# Mutating an antibody Fv against a glutathione transferase

The surface this antibody covers on its target, an ecdysozoan glutathione transferase, combines an aromatic patch, a helical stretch bearing charged side chains, and loops with accessible backbone. All structures and outcomes here are model predictions, and none comes from an experiment.

Target sequence: MVNYKLTYFNVTGLAEPIRLLLHQSGIKFEDIRFDFEEWPKIKPTTPLGQVPVLEIDGKPFVQSKAIARFIARKNN

Starting Fv: VH: EVQLVESGGGLVKPGGSLRLSCAASGFTFSNYFMHWVRQAPGKGLEWVSSITSKKGTTYYADSVKGRFTISRDNSGNSLFLQMNSLRVEDTAVYYCARLAFIEIGGGVVEIFDNWGQGTLVTVSS VL: QSVLTQTPSASGTPGQRVTISCSGSRSNTGYYDDYWFQQFPGAAPQLLIYRNDIRPSGVPARFSGSKSDTSASLAISGLRSEDEAHYYCAAWGSSGADLVFGGGTKVTVL

Co-folded model of the target and the binder:
Amino acid sequence: MVNYKLTYFNVTGLAEPIRLLLHQSGIKFEDIRFDFEEWPKIKPTTPLGQVPVLEIDGKPFVQSKAIARFIARKNN
Amino acid sequence: EVQLVESGGGLVKPGGSLRLSCAASGFTFSNYFMHWVRQAPGKGLEWVSSITSKKGTTYYADSVKGRFTISRDNSGNSLFLQMNSLRVEDTAVYYCARLAFIEIGGGVVEIFDNWGQGTLVTVSS
Amino acid sequence: QSVLTQTPSASGTPGQRVTISCSGSRSNTGYYDDYWFQQFPGAAPQLLIYRNDIRPSGVPARFSGSKSDTSASLAISGLRSEDEAHYYCAAWGSSGADLVFGGGTKVTVL
Repeated sequence: MVNYKLTYFNVTGLAEPIRLLLHQSGIKFEDIRFDFEEWPKIKPTTPLGQVPVLEIDGKPFVQSKAIARFIARKNN
Repeated sequence: EVQLVESGGGLVKPGGSLRLSCAASGFTFSNYFMHWVRQAPGKGLEWVSSITSKKGTTYYADSVKGRFTISRDNSGNSLFLQMNSLRVEDTAVYYCARLAFIEIGGGVVEIFDNWGQGTLVTVSS
Repeated sequence: QSVLTQTPSASGTPGQRVTISCSGSRSNTGYYDDYWFQQFPGAAPQLLIYRNDIRPSGVPARFSGSKSDTSASLAISGLRSEDEAHYYCAAWGSSGADLVFGGGTKVTVL
């Protein structure tokens, strides 16, 4: 079973298209949301100091457009 | 018209204390992270301290840790820096700066979009 | 603790292109976005570039930023006398809460 985990702020923002695409593709995922207050602590744990981050079996992907294209291609 | 106005600078002897203030207007102060950045005369910029918007989580440069305390009063639209055990190397202009989060491109970026005019602290015997 | 190293000075005549470099002692400039600030004598710093190459509203297009794996650059095309100032790069340090500044570059217009 492939484990999907998406991490972003607790807002719609740049993560919402990714969430919708995962839902449309029938992909179950962990939807990790955090408050802006927590960003200084979360930032060092991200690959490029950026969110959204999508992890697929622990492998991280960043940049919201790249993430969306990857999901679309993989689940065509 | 975002405004940030620092005050409380002055001349102090080594070992002394000062309390700096930054008065904020023209925006919802409680929604923004705030920073103190200093600049010694003729030198570059040095980050001093940060505080988050609502929880008030604090961060300090190693050079000031244990001596300086950042705080905020969100109902009074004010940022503070309590400076204790002052040293000659703390002599600088102290700026307060606002940090905004914006969504752009493929991610979120933090920007320092507004700075105050600065207040001078001179530590001299 | 992170160190950002800038060339200390740069100069040009009006109309020339001037480039300022900024490098880190660690490769975290390759992982985090860079900022550039402009500071005129007696004034507070002003944001010039963020996210390596994005200009805030009101910053002229002759200012441009770029980034390689370990360094960032600011270029000023069509240099003007009003561009004479100090320029600072900055990046977030390893804690995510500490902002690290370069030592600054004084740009002189001849």

Binder residues are marked HC (heavy chain) or LC (light chain), and unmarked residues belong to the target. Numbering is sequential along each chain and follows no antibody scheme. Each trial mutates the incumbent, the best design so far, and is compared with it.

## Trial 1: HC p.Gly107Ile + LC p.Gly30Ile

Q: What happens when glycines in CDR-H3 and CDR-L1 become isoleucines?

A: The calculation finds little difference, and the starting design stays. HC Gly107 grazes Leu14, Val51 and Pro52, and the larger isoleucine likewise only brushes Tyr8, Pro52 and Ser64. Neither residue at LC 30 makes lasting contact.

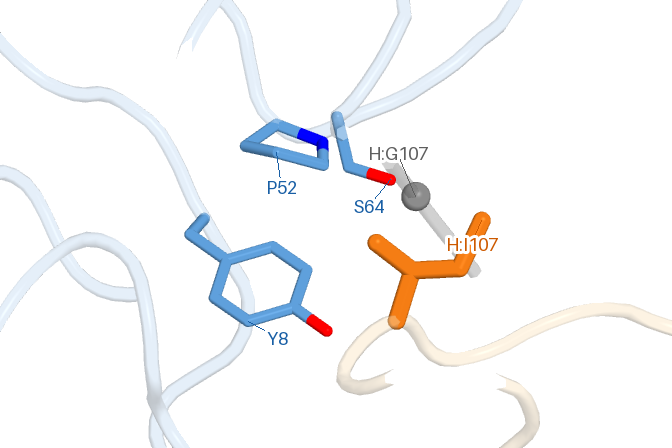
HC p.Gly107Ile near target Tyr8, Pro52 and Ser64 (blue), with the old residue gray, the new one orange and the old binder overlaid on the new pose. The close-ups each come from a single predicted structure, whose polar contacts are dashed; some don't hold up in repeat predictions, and the text doesn't count them.

## Trial 2: HC p.Phe101Glu + HC p.Val108Glu + LC p.Ser95Gly

Q: How do two glutamates in CDR-H3 and a glycine in CDR-L3 fare?

A: The modelled interface deteriorates sharply. In the incumbent, HC Phe101 rests against Phe9, Phe36 and Trp39, while HC Val108 covers Tyr8 and Phe9 and pairs its backbone with Val51. LC Ser95 is peripheral. The variant cannot be placed reliably, plausibly because burying carboxylates against aromatic rings is costly.

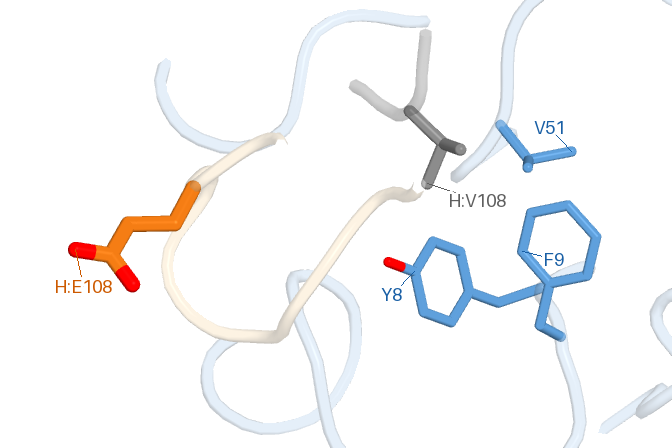
HC p.Val108Glu near target Tyr8, Phe9 and Val51, with the variant overlaid on the earlier pose.

## Trial 3: HC p.Tyr59Asp + LC p.Gly96Ala

Q: What follows from trading a CDR-H2 ring for an acid and adding a methyl in CDR-L3?

A: Predicted binding is about level, so neither mutation is kept. HC 59 loses its packing against Pro40. LC 96 exchanges a backbone hydrogen bond to Lys43 for packing against Lys43 and Pro44, which may offset the losses.

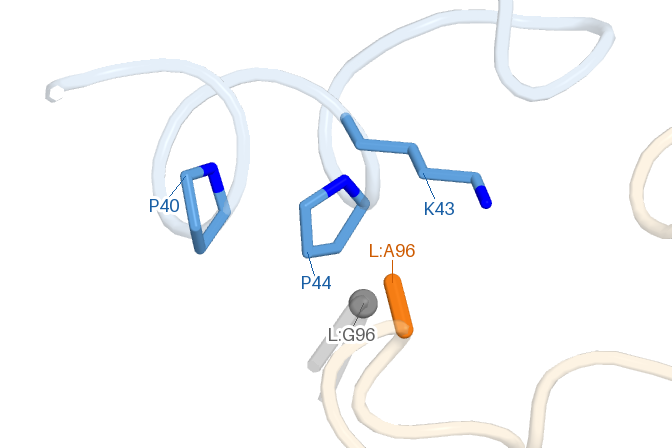
LC p.Gly96Ala beside target Pro40, Lys43 and Pro44.

## Trial 4: HC p.Ser53Gln + HC p.Gly105Arg

Q: What do longer polar side chains do in CDR-H2 and CDR-H3?

A: They are predicted to strengthen binding, and both enter the incumbent. HC Gln53 keeps the backbone hydrogen bond to Glu37 but loses serine's side-chain bond. HC Arg105 skims Gln63, where glycine skimmed Leu14 and Ser64. Elsewhere, LC Arg51 gains a hydrogen bond to the Leu48 backbone and HC Glu103 loses one to Tyr8. These mixed changes leave the gain unexplained.

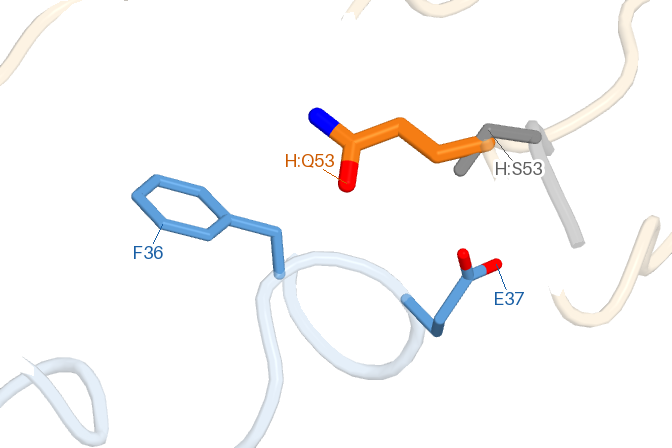
HC p.Ser53Gln beside target Phe36 and Glu37.

## Trial 5: HC p.Lys55Arg + LC p.Thr29Ser

Q: How does a pair of conservative swaps in CDR-H2 and CDR-L1 compare?

A: It is superior by the score and is carried forward. Like lysine, HC Arg55 forms a salt bridge with Asp35 and meets Glu37 through packing and a backbone hydrogen bond. LC Ser29 newly brushes Lys43 and Gly49. Such similar contacts offer no clear cause.

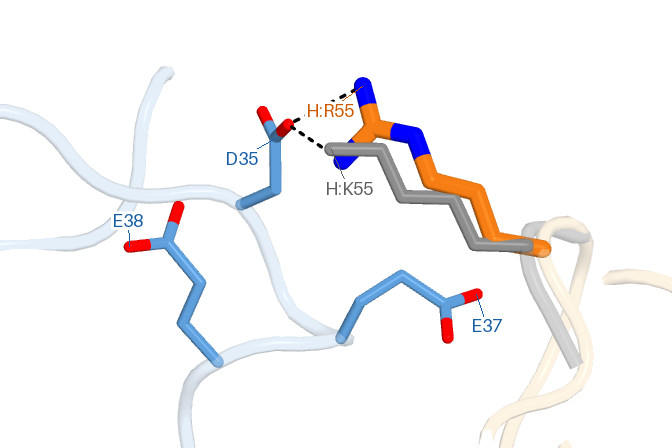
HC p.Lys55Arg with target Asp35, Glu37 and Glu38.

## Trial 6: HC p.Arg55Lys + HC p.Val108Ile + HC p.Val109Thr

Q: What if lysine returns to CDR-H2 while neighbouring CDR-H3 valines change?

A: The result is roughly a tie, and the incumbent stands. HC Ile108 adds Leu14 to valine's contacts, HC Lys55 matches arginine's, and HC 109 still only grazes Gln50. HC Glu110 stops packing against Trp39. Gains and losses may cancel.

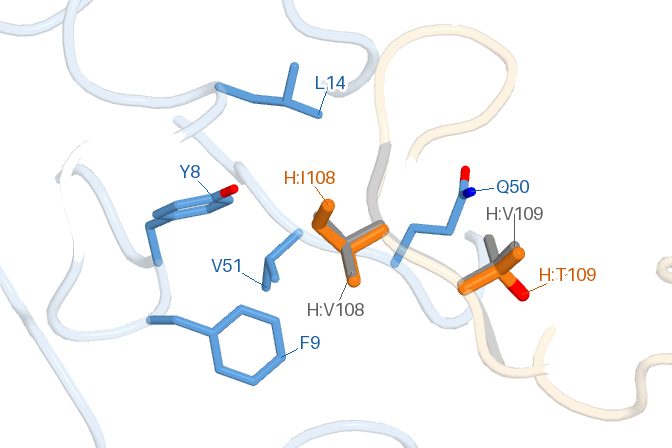
HC p.Val108Ile + HC p.Val109Thr with target Tyr8, Phe9, Leu14, Gln50 and Val51.

## Trial 7: HC p.Leu99Thr + HC p.Val108Ile + LC p.Tyr31Ile

Q: How does HC Ile108 fare alongside a threonine at the base of CDR-H3 and an isoleucine in CDR-L1?

A: The modelled interface improves, and all three mutations are kept. HC Ile108 again extends to Leu14. LC Ile31 settles against Pro44 and Pro47, whereas the incumbent's tyrosine has no stable contact. HC 99 stays off the target. Added nonpolar packing is a plausible cause, though no mutation is tested alone.

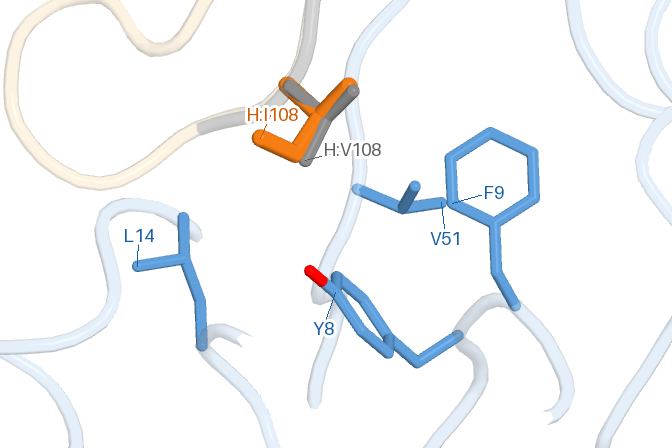
HC p.Val108Ile with target Tyr8, Phe9, Leu14 and Val51.

## Trial 8: HC p.Thr52Gly + HC p.Lys54Asn

Q: What comes of removing one side chain and one charge from CDR-H2?

A: Computed binding hardly moves, and the incumbent remains. HC Gly52 gives up threonine's hydrogen bond to Glu37 and its packing against Glu37 and Pro40, suggesting these are dispensable here. HC Asn54 preserves the backbone bond to Glu37.

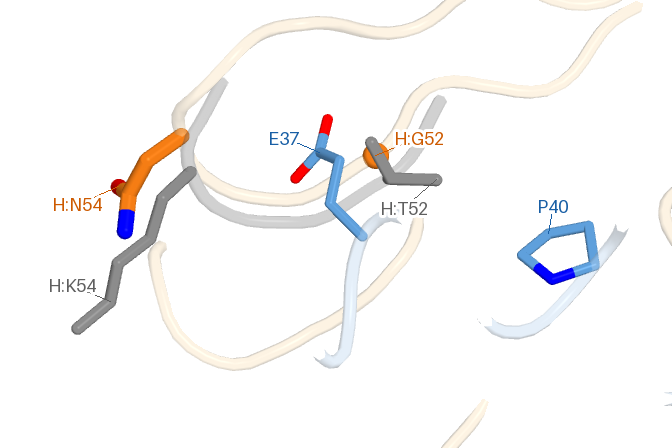
HC p.Thr52Gly + HC p.Lys54Asn near target Glu37 and Pro40.

## Trial 9: HC p.Thr57Ile + HC p.Gly106Arg

Q: What is the effect of isoleucine in CDR-H2 with arginine in the middle of CDR-H3?

A: The pair is predicted to weaken binding greatly. HC Ile57 lies more snugly against Glu37 than threonine does, but HC Arg106 loses glycine's backbone-to-backbone hydrogen bond with Ser64. The binder shifts and HC Phe101 leaves Phe9, perhaps because the loop cannot accommodate arginine there.

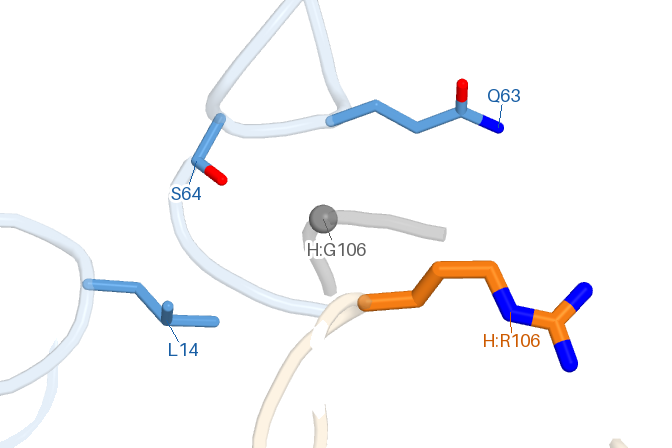
HC p.Gly106Arg near target Leu14, Gln63 and Ser64.

## Trial 10: HC p.Thr52Arg + HC p.Arg55Tyr

Q: How does CDR-H2 respond when it gains one arginine and trades another for tyrosine?

A: The variant is strongly disfavored by the calculation. HC Arg52 hydrogen-bonds to the Glu37 backbone but loses threonine's contact with Pro40. HC Tyr55 loses both the backbone bond and the packing with Glu37. Since glycine is tolerated at HC 52, crowding there or the loss at HC 55 is the likelier cause.

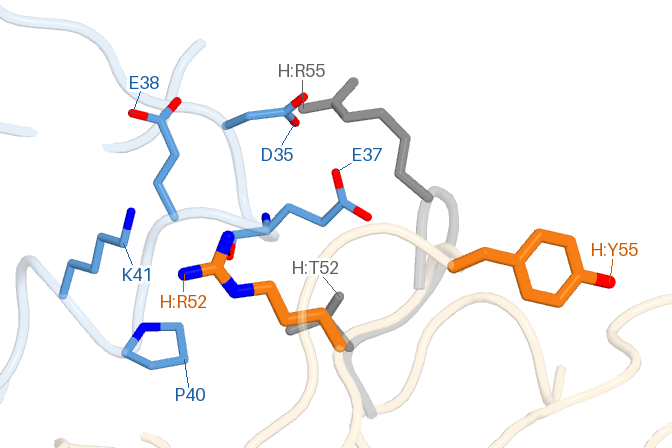
HC p.Thr52Arg + HC p.Arg55Tyr with target Asp35, Glu37, Glu38, Pro40 and Lys41.

## Trial 11: HC p.Phe101Gly + HC p.Ile108Pro

Q: What happens when glycine and proline replace two hydrophobic CDR-H3 residues?

A: The design is far inferior by the score, and no dependable pose emerges. Glycine removes the ring that meets Phe9, Phe36 and Trp39. Proline lacks an amide hydrogen and constrains the backbone, so it could disrupt both the pairing with Val51 and the packing against Tyr8, Phe9 and Leu14.

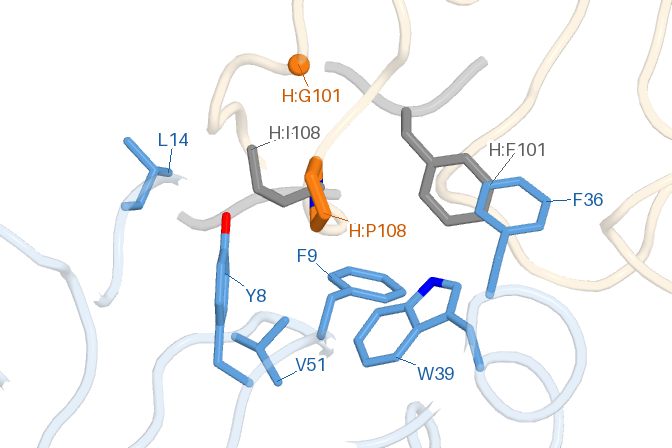
HC p.Phe101Gly + HC p.Ile108Pro with target Tyr8, Phe9, Leu14, Phe36, Trp39 and Val51.

## Trial 12: HC p.Gly107Tyr + HC p.Glu110Pro

Q: How do tyrosine and proline fare in the later part of CDR-H3?

A: They are predicted to diminish binding severely. HC Tyr107 packs against Val51, Pro52 and Ser64, where glycine makes only light contact, but the binder moves and HC Gly106 loses its bond to Ser64. HC Pro110 forfeits the salt bridge with Lys43 and the hydrogen bond to Trp39. A new bridge from LC Asp33 to Lys43 apparently cannot compensate.

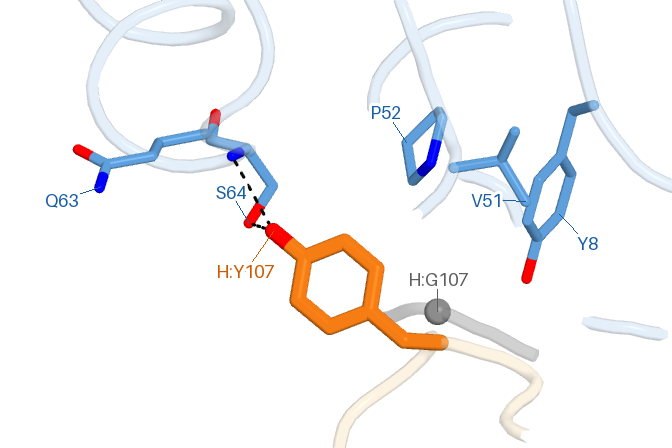
HC p.Gly107Tyr near target Val51, Pro52 and Ser64, with the old binder overlaid on the new pose.

## Trial 13: HC p.Gly106Arg + LC p.Gly30Asp

Q: What results when glycines in CDR-H3 and CDR-L1 become charged residues?

A: The modelled interface deteriorates badly. HC Arg106 loses the Ser64 bond and HC Phe101 parts from Phe9, although HC Glu103 gains hydrogen bonds to Tyr8 and Leu14. LC Asp30 loses faint contact with Thr46 and Pro47. The parallel with trial 9 points toward the arginine.

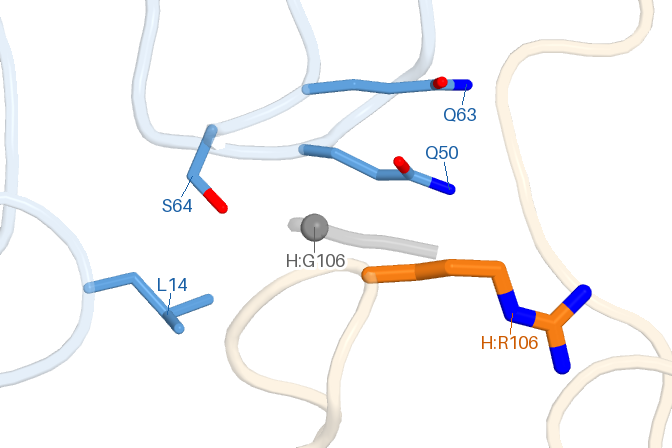
HC p.Gly106Arg with target Leu14, Gln50, Gln63 and Ser64.

## Trial 14: LC p.Asn28His + LC p.Ser95His

Q: What do histidines do in CDR-L1 and CDR-L3?

A: The calculation has no real preference, and neither is adopted. Before and after, LC 28 has no lasting contact and LC 95 merely skirts Pro40 and Pro44, which probably explains the tolerance.

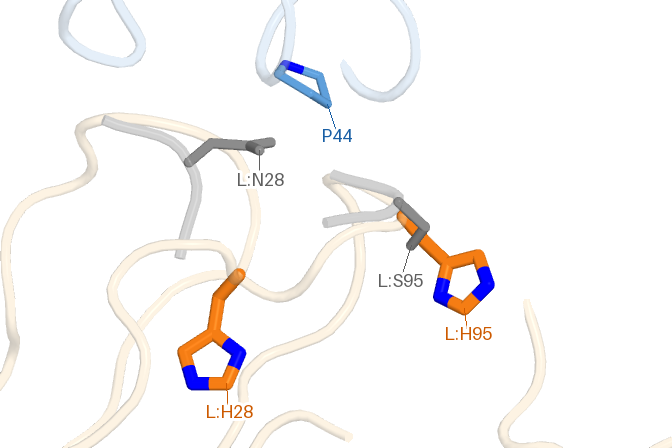
LC p.Asn28His + LC p.Ser95His with target Pro44.

## Trial 15: HC p.Thr57Ile + HC p.Glu103Asp

Q: What if isoleucine in CDR-H2 accompanies a shorter acid in CDR-H3?

A: This combination is predicted to weaken binding. HC Ile57 again tightens a slight contact with Glu37, and HC Asp103 rests against Leu14 as glutamate does. HC Arg55 gains a salt bridge with Glu38, while HC Thr52 leaves Pro40. The contacts do not clearly account for the decline.

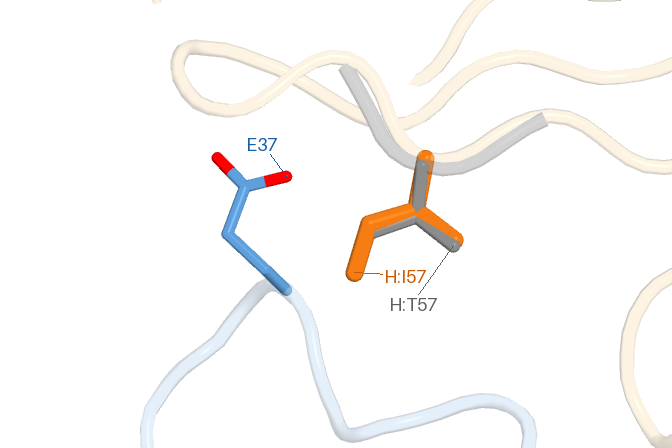
HC p.Thr57Ile beside target Glu37.

## Trial 16: HC p.Phe33Trp + HC p.Gly106Asn + LC p.Ile31Val

Q: How do a larger CDR-H1 ring, a CDR-H3 amide and a smaller CDR-L1 side chain combine?

A: The calculation heavily disfavors them. HC Trp33 retains Trp39 and Pro40 but loses Phe36, and LC Val31 no longer reaches Pro44 and Pro47. HC Asn106 keeps the Ser64 backbone bond and adds packing against Gln63, Ser64 and Lys65. Preserving that bond is therefore not enough, and any of the mutations could contribute.

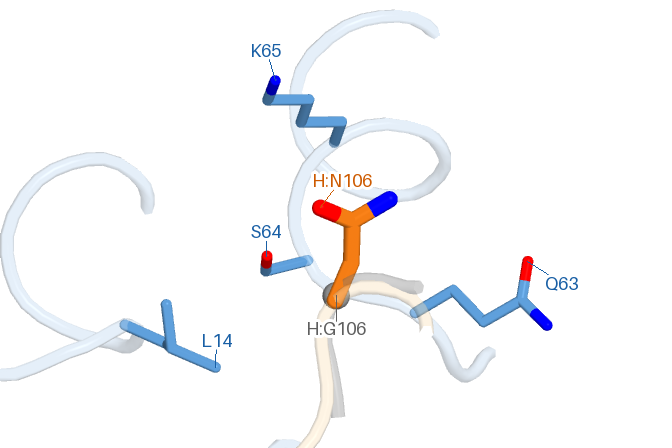
HC p.Gly106Asn with target Leu14, Gln63, Ser64 and Lys65.

## Trial 17: HC p.Gly106Thr + LC p.Ile31Met

Q: What follows from a branched residue in CDR-H3 and an unbranched one in CDR-L1?

A: By the score, the variant is markedly inferior. HC Thr106 loses the Ser64 bond, LC Met31 lets go of Pro44 and Pro47, and the binder shifts, with HC Phe101 off Phe9. Every replacement tried for HC Gly106 accompanies a large decline, suggesting that the loop needs glycine's small size or flexibility.

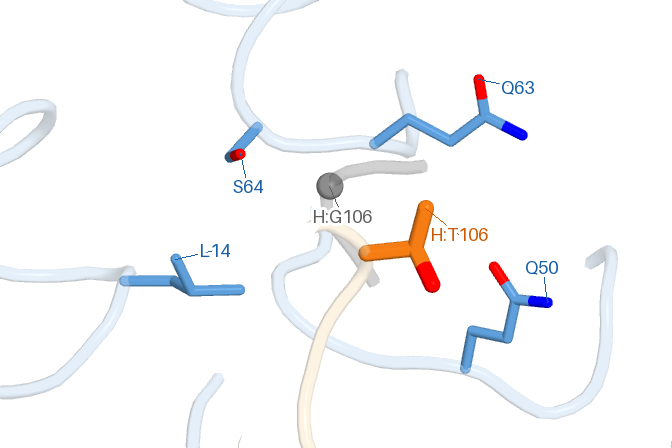
HC p.Gly106Thr with target Leu14, Gln50, Gln63 and Ser64.

## Trial 18: HC p.Val109Ile + LC p.Gly30Ala

Q: What does one extra carbon each in CDR-H3 and CDR-L1 do?

A: Predicted binding is essentially unchanged, and the incumbent holds. HC Ile109 turns a glancing contact with Gln50 into packing, while LC Ala30 remains at the fringe near Thr46, Pro47 and Leu48. Extra contact here seems to matter little.

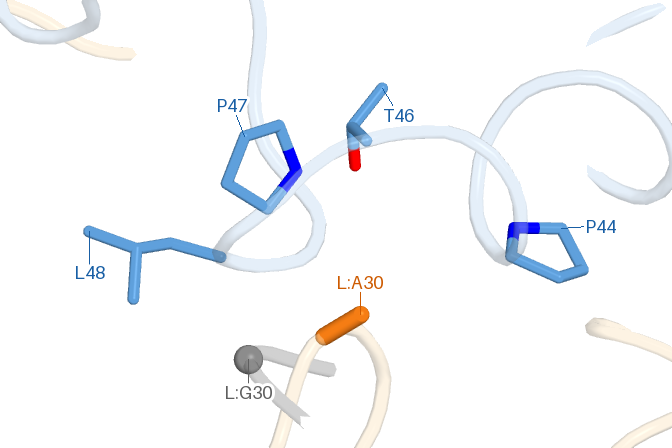
LC p.Gly30Ala near target Pro44, Thr46, Pro47 and Leu48.

## The resulting design

The best design comes from trial 7 and carries HC p.Ser53Gln + HC p.Lys55Arg + HC p.Leu99Thr + HC p.Gly105Arg + HC p.Val108Ile + LC p.Thr29Ser + LC p.Tyr31Ile. Together these are predicted to boost binding greatly over the start, and the interface is modelled with confidence.

Final Fv: VH: EVQLVESGGGLVKPGGSLRLSCAASGFTFSNYFMHWVRQAPGKGLEWVSSITQKRGTTYYADSVKGRFTISRDNSGNSLFLQMNSLRVEDTAVYYCARTAFIEIRGGIVEIFDNWGQGTLVTVSS VL: QSVLTQTPSASGTPGQRVTISCSGSRSNSGIYDDYWFQQFPGAAPQLLIYRNDIRPSGVPARFSGSKSDTSASLAISGLRSEDEAHYYCAAWGSSGADLVFGGGTKVTVL

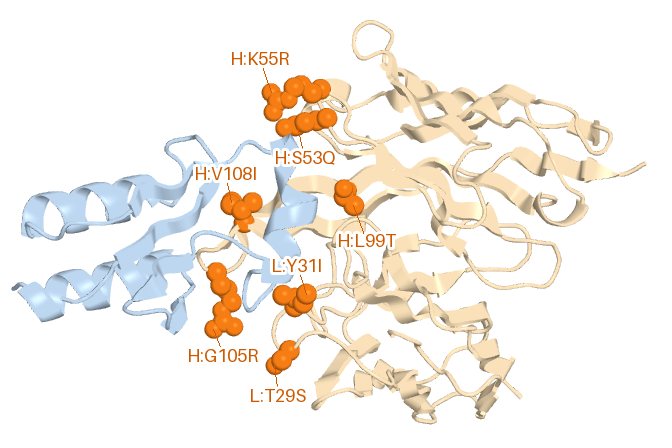
The whole final complex, with the target pale blue, the binder pale orange and side chains that differ from the start as orange spheres.

## What this target wants from a binder

Because the mutations come in groups, preferences at single positions are inferences. The predictions favor a hydrophobic centre: an aromatic ring at HC 101 against Phe9, Phe36 and Trp39, and isoleucine or valine at HC 108, covering Tyr8 and Phe9 with its backbone paired to Val51. They also favor glycine at HC 106 beside Ser64, and glutamate at HC 110 to meet Trp39 and Lys43.

Around this centre, the favored design has phenylalanine at HC 33 against Phe36, Trp39 and Pro40, and isoleucine at LC 31 against Pro44 and Pro47. CDR-H2 holds Glu37 largely through its backbone, with a small residue at HC 52 and arginine or lysine at HC 55. HC 59, HC 109, LC 28 and LC 96 accept the substitutions tried.

The predictions disfavor variants that put charge on the aromatic patch, remove the HC 101 ring, place proline at HC 108 or HC 110, give HC 106 a side chain, or crowd CDR-H2 around Glu37. Added contacts alone do not ensure stronger predicted binding, especially when the established ones are disturbed.